# Mutating a nanobody against a DUF1330 protein

The target is a DUF1330 domain-containing protein from Chloroflexota.

Target sequence: MEIFSLLFRHELDYTMSKYHYPKGDKGLSTYMIGEVNVNEPEKYKNYITEVPKISAKFGAKYLVRGGDITIHEGSWKPRRVVVIEFPNRKAAMDFYNGSEYAPWKKIRGKYTDSKIIFVDGV

Starting nanobody binder, numbered sequentially along its chain: QVQLQESGGGLVQAGGSLRLSCATSTHISRFAFMAWFRQAPGKEREFVAVLIVDYGVSDYANSVKNRFTISRDNAKNTVYLQMNSLKPEDTAVYYCAALSQSFDPHSPESYDNWGQGTQVTVSS

Structure prediction before any mutation:
Amino acid sequence: MEIFSLLFRHELDYTMSKYHYPKGDKGLSTYMIGEVNVNEPEKYKNYITEVPKISAKFGAKYLVRGGDITIHEGSWKPRRVVVIEFPNRKAAMDFYNGSEYAPWKKIRGKYTDSKIIFVDGV
Amino acid sequence: QVQLQESGGGLVQAGGSLRLSCATSTHISRFAFMAWFRQAPGKEREFVAVLIVDYGVSDYANSVKNRFTISRDNAKNTVYLQMNSLKPEDTAVYYCAALSQSFDPHSPESYDNWGQGTQVTVSS
């Protein structure tokens, strides 16, 4: 465990911290909740395969991916719902508003009808 | 504990065809991706094909495009790899893999669920 080994560890930690998104002091996650209806699956497939390479860097985890929906009351009738957990709001916003996602956000807008919100958990 | 079991491997002459099967212990719809990877002796495991389960669309490595086709039978909880126009370079152990999260489907490191593999040998 020489000085060089410590310096190398410090350099590696800095690189890894570029995408460091700990939970906040209260442990609050932020959830991206979307109604996403894909109109042209073949034209959208690169979004589906490439966006995970980006979102994973921000700690994204799917909690709901188009599971069965039971509509019990009200006028909201979604066809497909997605819920993505981020470790905190900064992670969610850095992903959504970041330069890496920007071209893919445009592609999602073109080939889907989507409604997206971000909400903090407890 | 998802279990994946490959079958259908074997020895085939160059130019021939083979169909691999991957039976799963659960309904395919629980996965975001189902994929085939392969590993030749002395080489790293490499991406072959992926099925994007929710939409039934597929993606392929350039080396197998237009020769291989990934498909499924939901009633049998089985994914297939139809391999046509086989070349000696296709010789490898073929692995089935499943991924529930939306992680990079082309990276073997994304997958937690793997079969034991089935050998495909293409003779010249």
């Amino acid at each position: 465990m020489e000085i060089f080994s410590l310096l190398f560890r410090h350099e590696l930690d800095y690189t890894m911290s570029k995408y460091h998104y700990p939970k906040g002091d209260k442990g609050l996650s932020t959830y991206m909740i979307g109604e996403v209806n894909v109109n042209e699956p073949e034209k959208y497939k690169n979004y589906i395969t490439e966006v995970p390479k980006i979102s994973a860097k921000f700690g994204a985890k799917y909690l709901v991916r188009g599971g069965d929906i039971t509509i019990h009351e009200g006028s909201w009738k979604p066809r497909r719902v997605v819920v993505i957990e981020f470790p905190n709001r900064k992670a969610a916003m850095d992903f959504y508003n970041g330069s890496e996602y920007a071209p893919w956000k445009k592609i999602r807008g073109k080939y889907t009808d989507s409604k997206i919100i971000f909400v903090d958990g407890v | 504990q998802v279990q994946l079991q490959e079958s259908g491997g074997g020895l085939v002459q160059a130019g021939g065809s083979l169909r691999l099967s991957c039976a799963t212990s659960t309904h395919i719809s629980r996965f975001a991706f189902m994929a085939w990877f392969r590993q030749a002796p002395g080489k790293e495991r490499e991406f072959v094909a992926v099925l994007i389960v929710d939409y039934g669309v597929s993606d392929y490595a350039n080396s197998v495009k237009n020769r291989f086709t990934i498909s499924r039978d939901n009633a049998k909880n089985t994914v297939y790899l139809q391999m046509n126009s086989l070349k000696p370079e296709d010789t490898a152990v073929y692995y089935c893999a499943a991924l529930s999260q939306s992680f990079d489907p082309h990276s073997p490191e994304s997958y937690d669920n793997w079969g034991q593999g089935t050998q495909v040998t293409v003779s010249s």

Every structure here, and every gain, loss or neutral effect, is a computational estimate rather than a measurement.

## The loops facing target R65 and the helical surface

Problem: Would you expect mutating the binder from F to Y at position 33 and D to Y at position 54 to destabilise the complex?

Solution: Yes, the complex is likely much less stable. In the starting design, F33 (CDR1) rests on target I48, and D54 (CDR2) forms salt bridges with target R65 and R80. The variant has no reliable pose. Losing that negative charge may be costly, but the mutations are not tested separately.

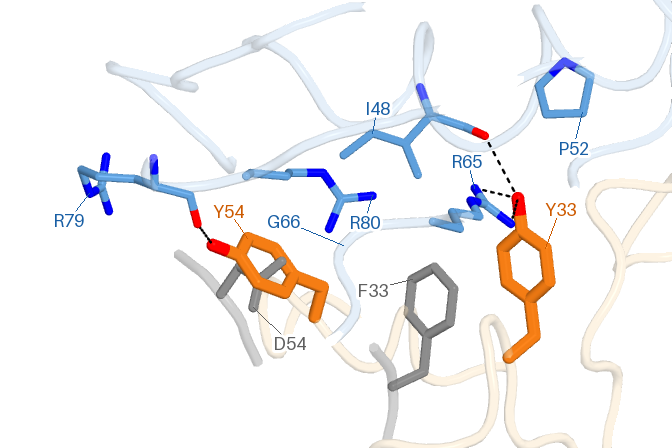
D54Y and F33Y near target I48, R65 and R80, with old side chains gray, new ones orange and target residues blue. In every panel, a dashed line is a polar contact in that particular model; a bond that most other predictions lack is treated as absent in the text.

Problem: Would you expect S to D at position 29 and P to S at position 105 to help this binder engage the target?

Solution: No, they should greatly hinder engagement. Binder S29 (CDR1) hydrogen-bonds through its backbone to target R65, and P105 (CDR3) lies against target T49. The variant cannot be placed confidently. Proline's rigidity may help shape CDR3, though either mutation could be responsible.

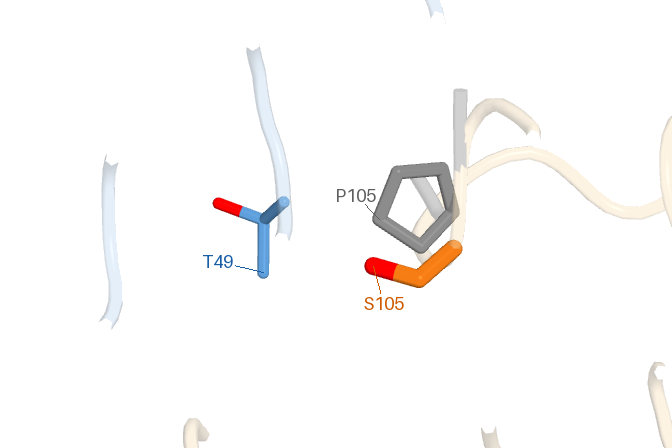
P105S beside target T49.

## CDR3 and its neighbours

Problem: True or false: relative to the starting design, S to Y at position 102 would favor binding.

Solution: True, binding is predicted to improve. The serine touches target P52 and Y62, whereas the tyrosine reaches I48, Y62 and R65. Binder D54 also gains packing against target R65. The large ring probably covers nonpolar surface that serine leaves open. Y102 is carried forward.

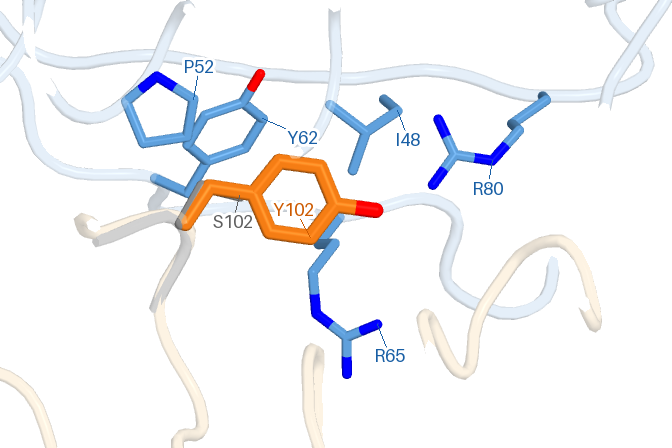
S102Y among target I48, P52, Y62 and R65.

Problem: True or false: S to A at position 58 with F to L at position 103 strengthens binding.

Solution: False; predicted binding is essentially unchanged. Binder position 58 (CDR2) keeps its hydrogen bond to target K45, which uses the backbone and needs no hydroxyl. F103 only grazes target P52 and A60, and leucine similarly grazes P52 and A56. Neither mutation is kept.

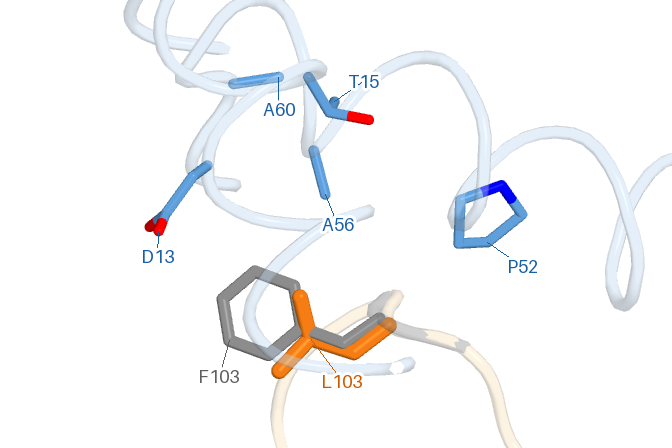
F103L near target P52, A56 and A60.

Problem: Against the best design so far, tag the variant with F to I at position 103 as better, worse or tie.

Solution: Worse, by a large predicted margin. Isoleucine still brushes target P52 and loses only a faint contact with A60, which hardly explains the drop. Unlike phenylalanine and leucine, it branches right beside the backbone, and this may distort CDR3.

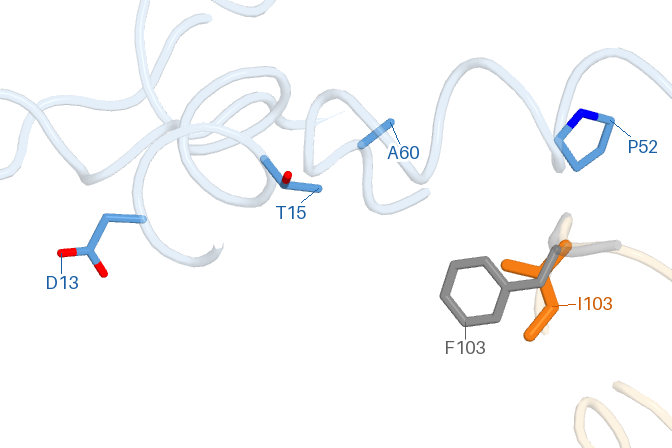
F103I near target P52 and A60.

Problem: Would you expect F to I at position 103 with E to D at position 109 to destabilise the complex?

Solution: Yes, it is likely strongly destabilised. Neither acid at binder position 109 touches the target steadily, and I103 again just skims target P52. Binder Q101 loses its packing and hydrogen bond with target Y62, and S29 its bond to target R65. The isoleucine alone already causes a large drop, so this says little about position 109.

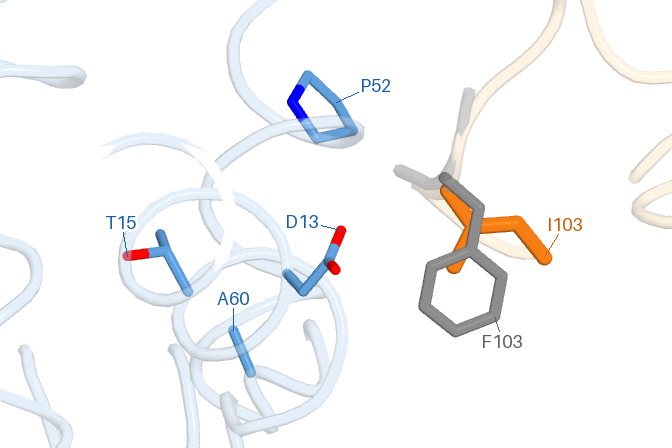
F103I with target D13, T15, P52 and A60.

Problem: Would you expect D to S at position 104 and E to Y at position 109 to help engagement?

Solution: No, engagement should suffer badly. Serine, like the aspartate, lies against target K53, and the new tyrosine reaches target F4, so the contacts do not explain the loss. Removing negative charge beside a lysine is one possible cause. The best design so far still carries only Y102.

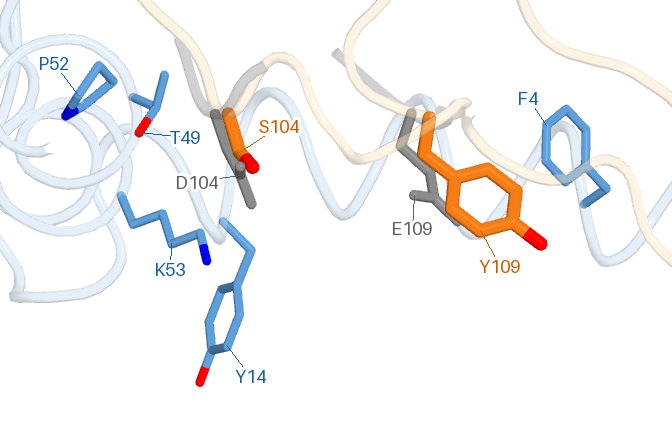
E109Y and D104S near target F4 and K53.

## The CDR2 edge and the flanks of binder position 102

Problem: True or false: relative to the best design so far, V to L at position 57 with S to G at position 58 would favor binding.

Solution: True, the prediction improves. Valine touches target P41 and E42, and the longer leucine also reaches K45. Glycine preserves the backbone bond to target K45. Elsewhere, binder Y55 gains contact with target P41 but loses its hydrogen bond to R80, and binder Y102 picks up target P52. Binder D54 and H106 lose packing on target R65 and T49, respectively. Extra reach and backbone freedom may improve the fit, and both mutations are carried forward.

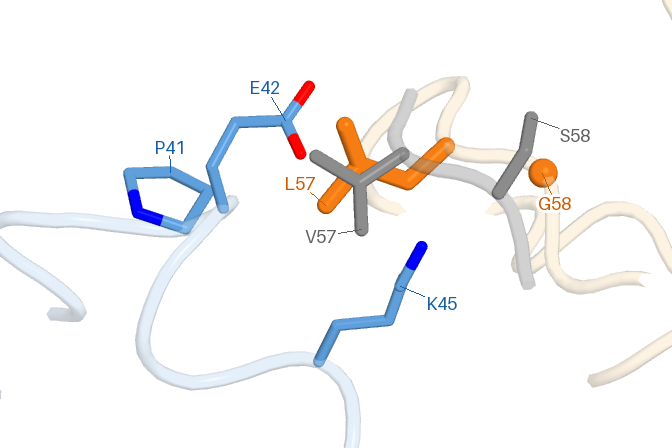
V57L and S58G beside target P41, E42 and K45.

Problem: True or false: A to V at position 32 with F to N at position 103 strengthens binding.

Solution: True, modelled binding improves. Binder A32 (CDR1) sits against target R65, which valine only brushes, and N103 merely grazes target P52. Binder S29, R30 and F31 lose their backbone bonds to target R65, while Y102 gains a hydrogen bond to the backbone of target I48. The loops may settle in a way that suits Y102, but neither mutation can be credited alone. Both are kept.

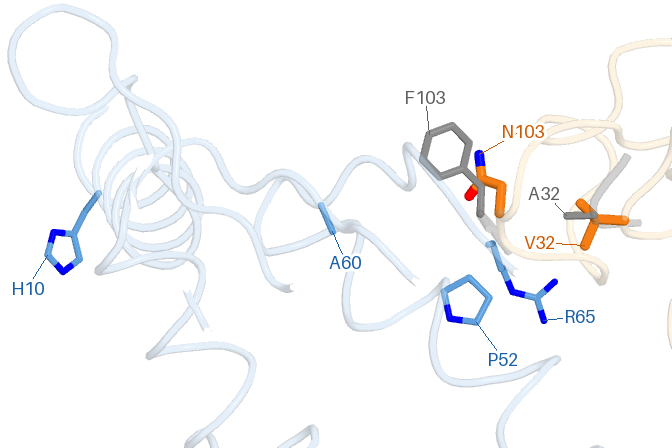
F103N and A32V near target P52, A60 and R65.

Problem: Tag the variant with G to A at position 58 and Y to P at position 102 as better, worse or tie.

Solution: Worse, as predicted against the best design so far. Alanine retains the backbone bond to target K45. Proline touches target P52, A60 and Y62, but gives up tyrosine's hydrogen bond to I48 and its packing on I48 and R65. New contacts from binder V32, D54 and L57 do not compensate. Since A58 appears in an earlier neutral step, losing the tyrosine is the likelier cause.

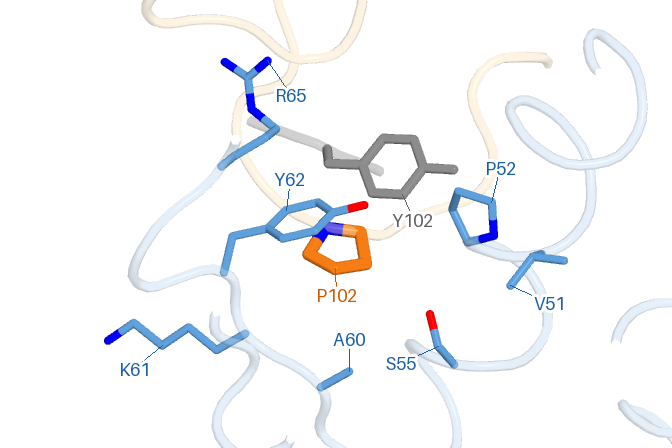
Y102P near target P52, A60, Y62 and R65.

## Contacts along the target's helical surface

Problem: Would you expect L to V at position 57 and P to F at position 105 to destabilise the complex?

Solution: Yes, it is likely severely destabilised. Binder L57 covers target P41 and E42, and P105 meets target T49, but the variant yields no trustworthy pose. Valine is compatible with the starting interface, so suspicion falls on replacing the compact, rigid proline.

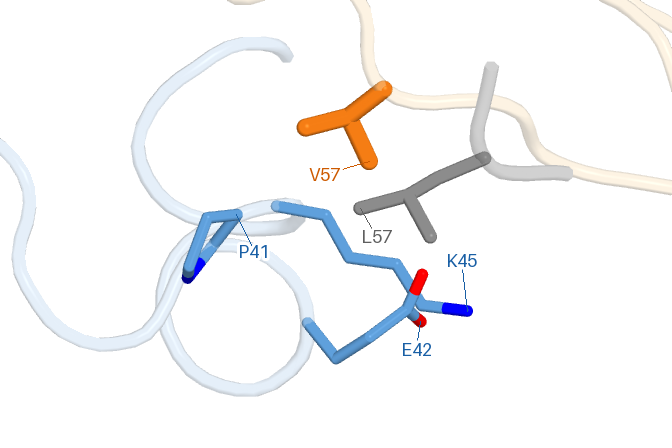
L57V beside target P41, E42 and K45.

Problem: Would you expect F to V at position 33 and Y to H at position 55 to help engagement?

Solution: No, they should hinder it sharply. Binder F33 and Y55 both press on target I48, and Y55 also covers target V38 and P41. No dependable pose remains. A smaller side chain at 33 and a smaller, more polar ring at 55 probably cover this hydrophobic patch poorly.

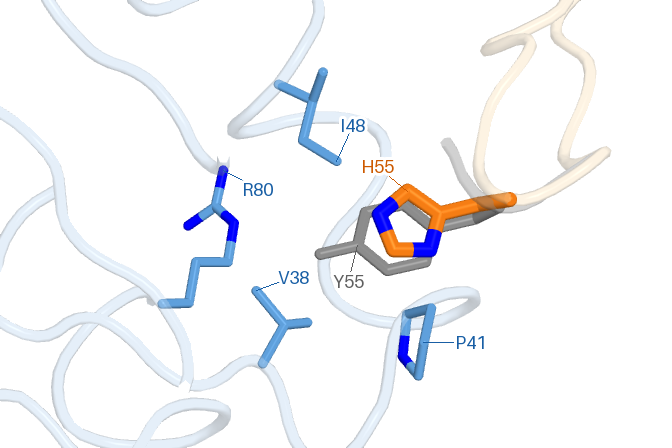
Y55H overlaid on the earlier design's pose, with target V38, P41, I48 and R80.

Problem: True or false: relative to the best design so far, I to Q at position 52 with H to Y at position 106 would favor binding.

Solution: False; predicted binding is far weaker. Binder I52 (CDR2) nestles against target K45, I48 and T49, while H106 (CDR3) touches and hydrogen-bonds to target K53. The variant's placement is uncertain. Glutamine may be too polar for its site, or tyrosine too long for histidine's bond.

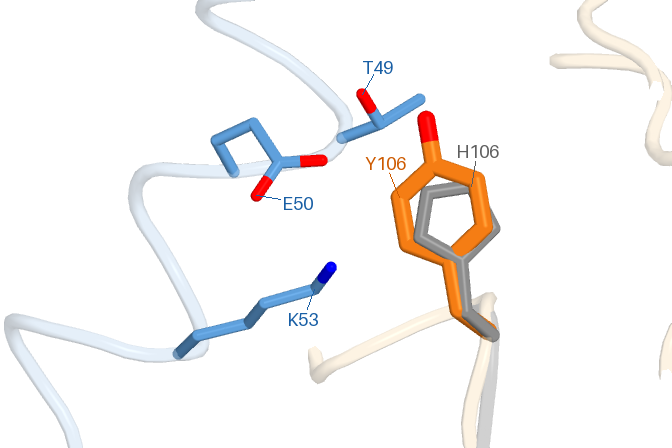
H106Y overlaid on the earlier design's pose, with target T49, E50 and K53.

Problem: True or false: Y to F at position 55 with D to S at position 104 strengthens binding.

Solution: False; computed binding gets much weaker. Phenylalanine keeps the contacts with target V38, P41 and I48 and adds R80, though binder L57 loses target E42. In the best design so far, D104 forms a salt bridge with target K53, which serine can touch but cannot pair with by charge. Both steps with S104 fare badly, implicating the lost charge without isolating it.

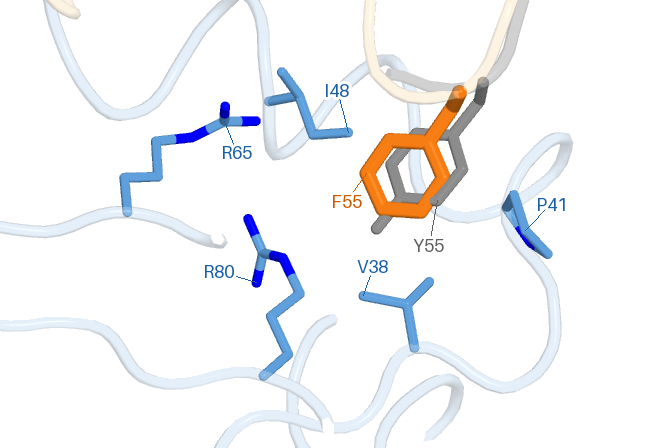
Y55F among target V38, P41, I48 and R80.

Problem: Tag the variant with F to D at position 33 and I to L at position 52 as better, worse or tie.

Solution: Worse, with a large predicted loss. Both original residues contact target I48, and the variant finds no convincing pose. Aspartate probably pays heavily for placing charge against a hydrophobic side chain, although leucine's different shape could also matter.

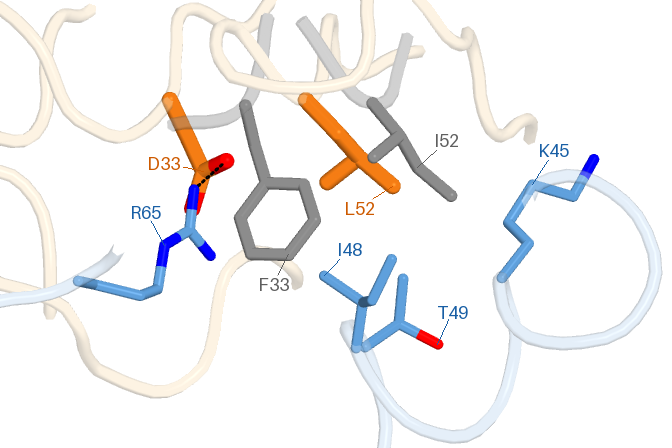
I52L and F33D near target K45, I48, T49 and R65.

## The whole interface

The best design overall carries A to V at position 32, V to L at 57, S to G at 58, S to Y at 102 and F to N at 103. It is predicted to bind far better than the starting design, with a confidently modelled interface.

Final sequence: QVQLQESGGGLVQAGGSLRLSCATSTHISRFVFMAWFRQAPGKEREFVAVLIVDYGLGDYANSVKNRFTISRDNAKNTVYLQMNSLKPEDTAVYYCAALSQYNDPHSPESYDNWGQGTQVTVSS

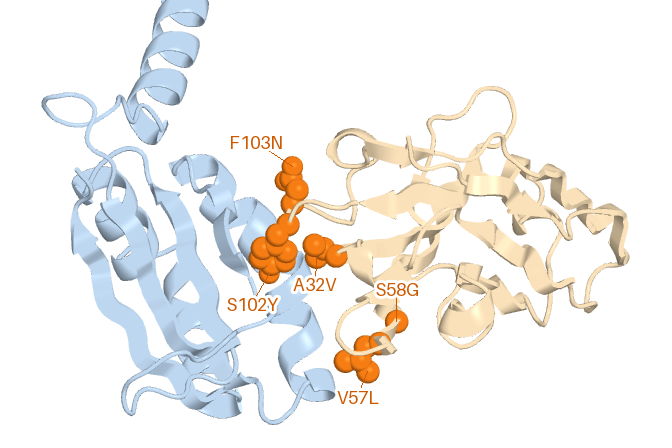
The final complex, with the target pale blue, the binder pale orange and the side chains that differ from the start as orange spheres.

The predictions favor hydrophobic and aromatic cover around target I48, supplied by binder F33, I52, Y55 and Y102. Tyrosine at 102 has the clearest support, because it improves the prediction on its own. In the final design it spans target I48, P52, Y62 and R65 and bonds to the I48 backbone.

Around this core, the predictions favor acids facing basic residues: binder D54 at target R65 and D104 at target K53, with H106 also bonding to K53. Binder L57 covers target P41 and E42, G58 offers its backbone to target K45, and P105 rests on target T49.

They argue against isoleucine at binder position 103, despite its marginal contact. They also discourage replacing F33, I52, Y55, Y102 or P105 and removing the charge at 54 or 104, though those warnings all rest on paired mutations.